# Fitting a nanobody to an acidic face of L-fucose mutarotase

Carboxylates are well solvated in water, and a binder that covers them must compensate for the water it displaces. This site on L-fucose mutarotase from Actinomycetes poses that problem, with aspartates and glutamates surrounding a leucine on a helix beside several strands.

Target: MLLHTLLHPPLLAALAASGHGGQLLLADGNYPATTIRPPHAEVIHLNLSPGVVDIDTVLRGVLDTVPLESAVLMRSPDGAAVPAHDSYRALLGPGVEVTEAERFDFYDLVRSPSVATVVATADTRICANLLITIGVRTPST

Starting nanobody: QVQLVESGGGLVQAEGSLRLSCLVSGDVPDWVSMGWYRQAPGKQREFVARIWDDGSTDYADSVRGRFTISKDNSKKTLYLQMGSLQPEDTAVYYCRLLFRRIYWGQGTQVTVSS

All structures and outcomes here are computed predictions, not measurements. Numbering runs sequentially along each chain, not by an antibody scheme. Each round alters the template, the best design so far, and is compared with it.

## Round 1: D53N + F99Y

The D53N + F99Y change is predicted to hurt binding badly. In the template, Asp53 in CDR2 has no steady contact, and Phe99 in CDR3 only grazes target Leu109 and Ser114. The variant cannot be placed reliably on the target, which such sparse contacts do not explain. Neither swap is kept.

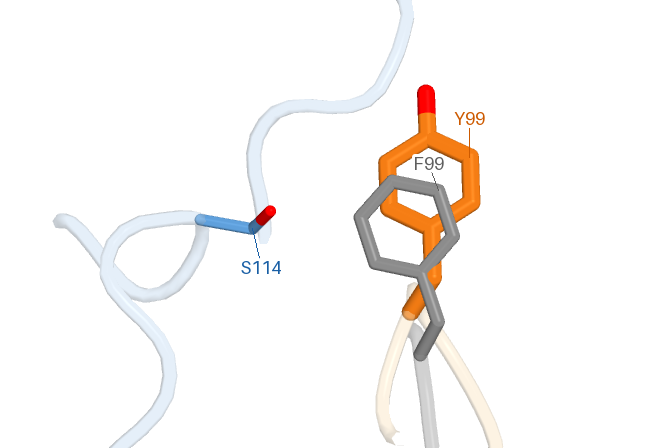
F99Y near target Ser114, with the old side chain gray, the new one orange and the target blue. Dashes in these pictures mark polar contacts in a single prediction; the description keeps to bonds found in a majority of the models.

## Round 2: W52F + R96S + R101Q

W52F + R96S + R101Q may render the binder more potent, according to the prediction. Binder Phe52 still rests against target Asp108 but lacks tryptophan's hydrogen bond. Ser96 gives up arginine's packing and salt bridge with target Asp105, Gln101 replaces a salt bridge to target Glu97 with a hydrogen bond, and binder Ile102 loosens from target Thr99. These losses do not account for the gain, and no swap can be credited alone. All three enter the template.

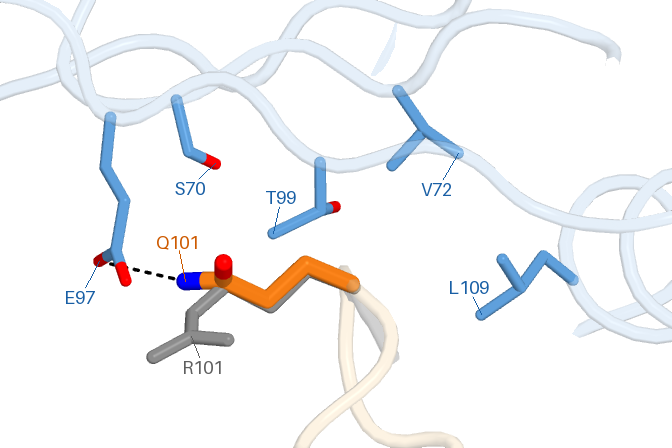
R101Q among target Ser70, Val72, Glu97, Thr99 and Leu109.

## Round 3: Q101K + I102L

The computed outcome of Q101K + I102L is a large loss of binding. The template's Gln101 hydrogen-bonds to target Glu97, while its Ile102 brushes target Thr99 and nearby residues. Lysine might seem a natural partner for glutamate, yet no dependable complex emerges. Either glutamine's geometry or isoleucine's branching may matter, and both stay.

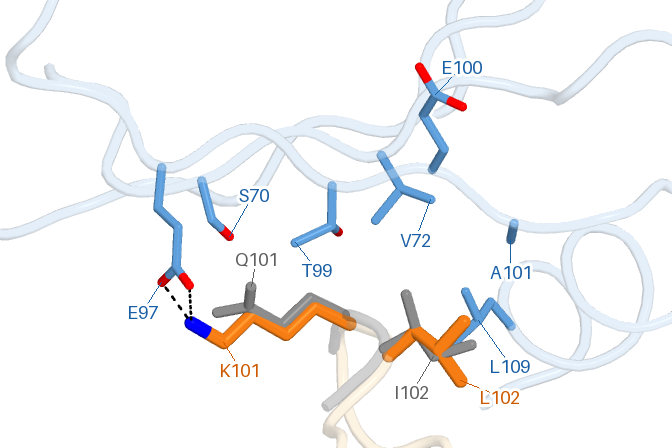
Q101K + I102L near target Glu97, Thr99, Glu100 and Leu109.

## Round 4: S33V + F52W + F99T

With S33V + F52W + F99T, the binder is expected to bind far less readily. Binder Ser33 hydrogen-bonds to target Asp108, Phe52 lies against that same acid, and Phe99 skims target Leu109. The variant's position is uncertain. Valine has no hydroxyl to offer the carboxylate, a plausible cost, though the other swaps may contribute. The template stands.

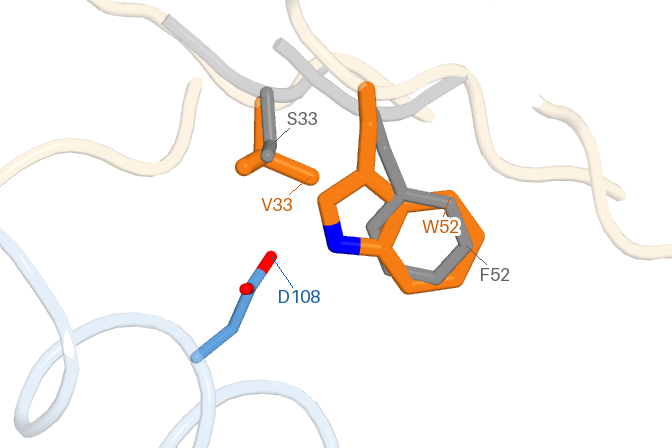
F52W + S33V beside target Asp108, with the variant overlaid on the template's pose.

## Round 5: V28T + W31Y

V28T + W31Y seems to leave predicted affinity intact. Binder position 28 in CDR1 makes no lasting contact with either side chain. Binder Trp31 leans on target Pro113 and Tyr31 does not, which suggests that this contact is dispensable. The template is unchanged.

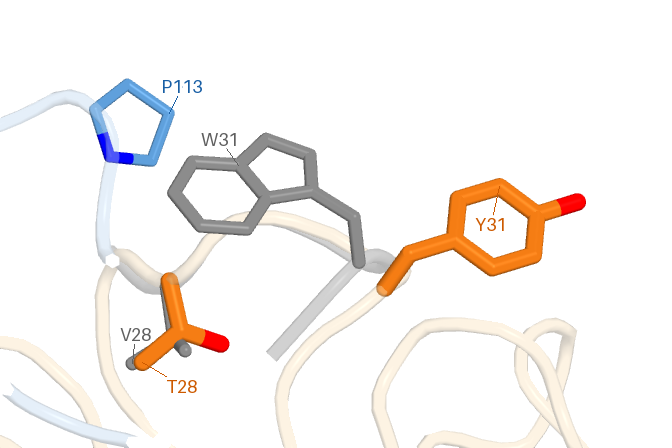
W31Y + V28T with target Pro113.

## Round 6: P29S + D54G

The P29S + D54G change helps modelled binding. Neither position holds a steady contact before or after, but binder Val32 now settles against target Asp108 and Ser112, while Trp31 leaves target Pro113. Removing proline may let CDR1 rearrange, and removing aspartate may ease repulsion from the acidic surface. Both swaps are carried forward.

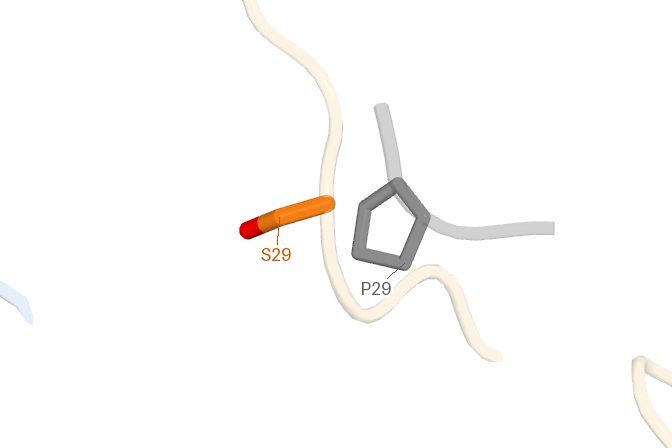
P29S, with no target residue near enough to draw.

## Round 7: V32H + R50E + L98I

V32H + R50E + L98I is predicted to render the binder far less potent. In the template, Val32 meets target Asp108 and Ser112, Arg50 forms salt bridges with target Asp105 and Asp108, and Leu98 lies against target Asp105 and Leu109. The variant has no convincing placement. Putting glutamate opposite two acids is a likely cause, although it is not tested alone. The swaps are dropped.

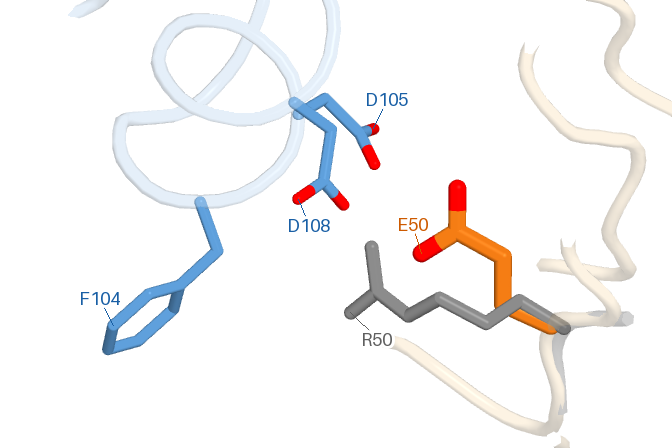
R50E near target Phe104, Asp105 and Asp108, with the variant overlaid on the template's pose.

## Round 8: F52Y + L98I + F99L

The outcome of F52Y + L98I + F99L is a steep loss of predicted binding. Several contacts nevertheless appear: binder Tyr52 and Ser33 hydrogen-bond to target Asp108, Ile98 adds packing there, and Ile102 meets target Asp105. Binder Leu99 only grazes target Ser112.

Meanwhile, binder Arg100 gains contact with target Ser114 but loses its packing and backbone hydrogen bond with target Gln23, and binder Gln44 loses its hydrogen bond to the backbone of target Asp78. Gains around the helix apparently fail to repay losses farther away. The template is retained.

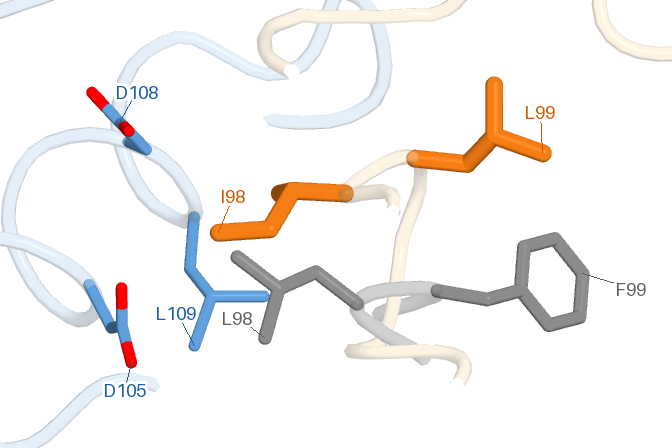
L98I + F99L beside target Asp105, Asp108 and Leu109.

## Round 9: Q101T + I102F

Carrying Q101T + I102F, the binder is expected to bind much less readily. No trustworthy complex is available for comparison. Threonine may be too short to reproduce the hydrogen bond from binder Gln101 to target Glu97, and phenylalanine may crowd the space where Ile102 lightly meets target Thr99 and Leu109. Neither swap is adopted.

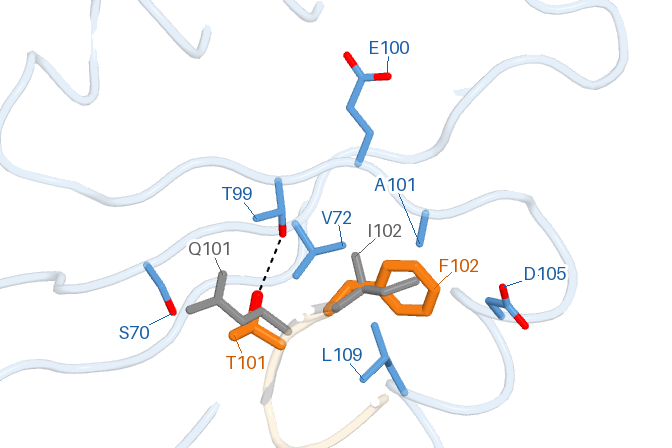
Q101T + I102F near target Thr99, Glu100, Ala101, Asp105 and Leu109.

## Round 10: V32S + L98N + I102S

V32S + L98N + I102S seems to diminish computed affinity sharply. Binder Val32 and Leu98 together cover target Asp105, Asp108, Leu109 and Ser112, with Ile102 in loose contact alongside. Once all three turn polar, the binding arrangement becomes uncertain. Even this acidic site probably needs nonpolar packing, which the template keeps.

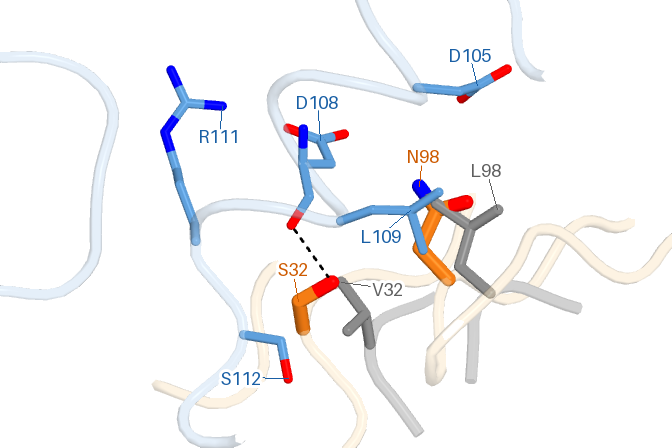
L98N + V32S with target Asp105, Asp108, Leu109, Arg111 and Ser112.

## Round 11: L98N + F99Y + R100L

The L98N + F99Y + R100L change severely hurts predicted binding. The template's Leu98 presses on target Asp105 and Leu109, Phe99 brushes that leucine, and Arg100 lies along target Gly21 and Gln23, making a backbone hydrogen bond with the latter. The variant finds no reliable position. Lost packing at binder position 98 or 100 could be responsible, and the set is discarded.

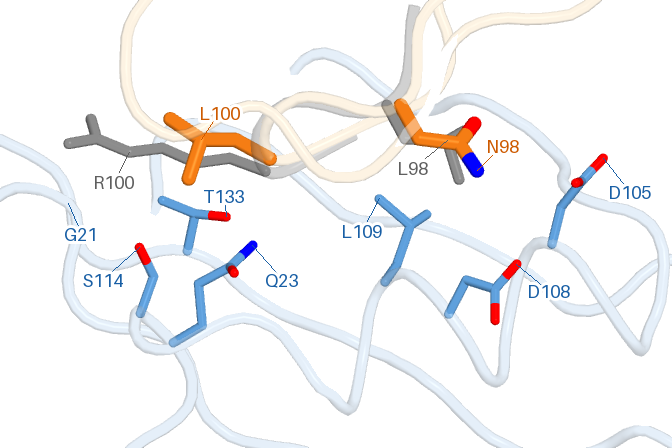
R100L + L98N near target Gly21, Gln23, Asp105 and Leu109.

## Round 12: V28T + W31Y + F52R

V28T + W31Y + F52R may make the binder more potent, as modelled. Binder Thr28 and Tyr31 lack steady contacts, like the residues they replace. Arg52 preserves phenylalanine's packing against target Asp108 and adds a salt bridge. Binder Arg50 exchanges target Asp108 for Glu102 while holding Asp105, and binder Gln44 gains a hydrogen bond to target Arg75.

Because V28T + W31Y is neutral on the earlier template of round 5, F52R is the likeliest source of the gain: two arginines now share three acids. All three swaps join the template.

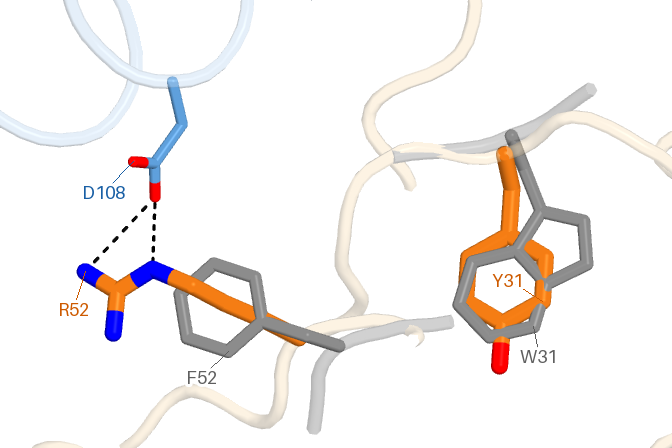
F52R + W31Y with target Asp108.

## Round 13: R52Y + R100G + I102Y

The predicted outcome of R52Y + R100G + I102Y is a major loss of binding. The complex is no longer well defined. Tyrosine cannot reproduce the salt bridge from binder Arg52 to target Asp108, glycine has no side chain to lay along target Gly21 and Gln23, and binder Tyr102 may be too bulky beside target Thr99. Any of these could contribute, and none is kept.

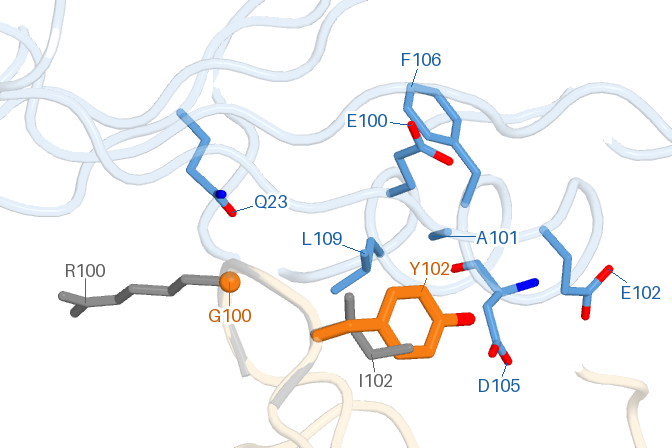
R100G + I102Y near target Gln23, Glu100, Asp105 and Leu109, with the variant overlaid on the template's pose.

## Round 14: V32M + R50H + I102S

After V32M + R50H + I102S, the binder is predicted to bind far less readily. Its placement is unresolved. Histidine, shorter and mostly uncharged, probably cannot sustain the salt bridges from binder Arg50 to target Glu102 and Asp105. Methionine may also overfill the space by target Asp108 and Ser112, while serine offers target Thr99 little packing. The template stays.

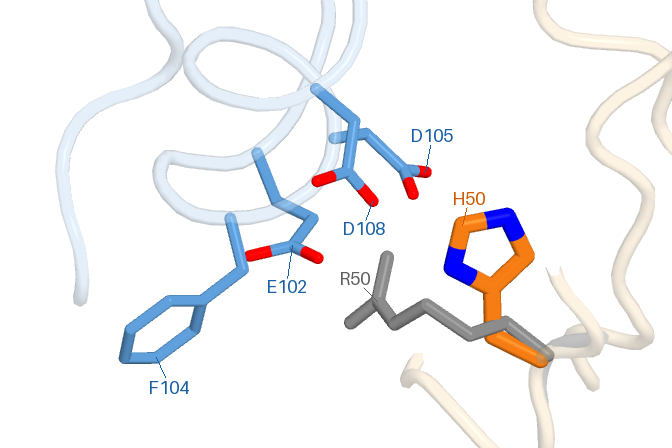
R50H near target Glu102, Phe104, Asp105 and Asp108, with the variant overlaid on the template's pose.

## Round 15: V32I + F99V

V32I + F99V seems to diminish modelled affinity. Binder Ile32 retains valine's contacts and reaches target Leu109, which Val99, like phenylalanine, only skims. Binder Arg100 trades target Gly21 for Ser114. Its contact with Ser114 also accompanies the loss in round 8, hinting at an unfavorable shift of CDR3. The swaps are not carried forward.

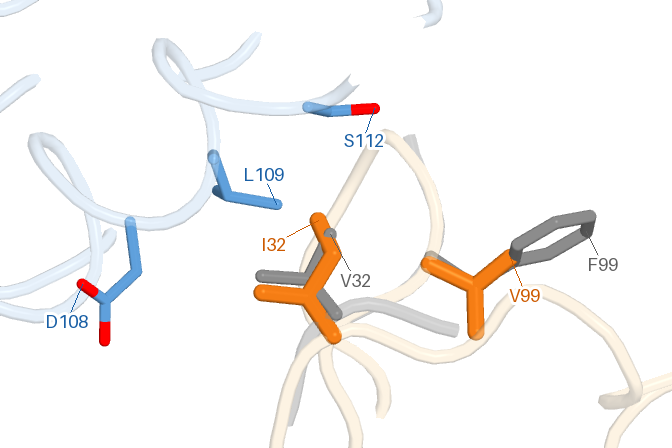
V32I + F99V beside target Asp108, Leu109 and Ser112.

## The resulting design

The best design comes from round 12 and is predicted to bind far better than the start, with a confidently modelled interface. It carries V28T + P29S + W31Y + W52R + D54G + R96S + R101Q.

Final nanobody: QVQLVESGGGLVQAEGSLRLSCLVSGDTSDYVSMGWYRQAPGKQREFVARIRDGGSTDYADSVRGRFTISKDNSKKTLYLQMGSLQPEDTAVYYCSLLFRQIYWGQGTQVTVSS

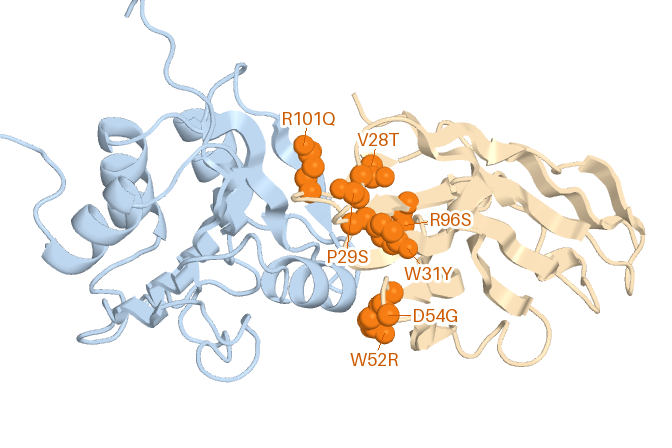
The final complex, with the target pale blue, the binder pale orange and side chains that differ from the start as orange spheres.

## What this target wants

The predictions favor arginines at binder positions 50 and 52, facing target Glu102, Asp105 and Asp108, beside compact nonpolar packing from binder Val32 and Leu98. Neutral hydrogen-bonding groups complete the polar contacts: binder Tyr37 to target Glu102 and Asp105, Gln44 to target Arg75 and Asp78, and Gln101 to target Glu97. Binder Arg100 lies along target Gly21 and Gln23, and Ile102 against target Thr99. Not every acid needs a salt bridge, since the binder can give up Arg96 and Arg101.

The predictions disfavor sets of swaps that remove the charge at binder position 50, make its packing residues polar, or replace Leu98, Phe99, Arg100 or Ile102, even conservatively. Because the swaps come in groups, each of these single-position preferences remains an inference.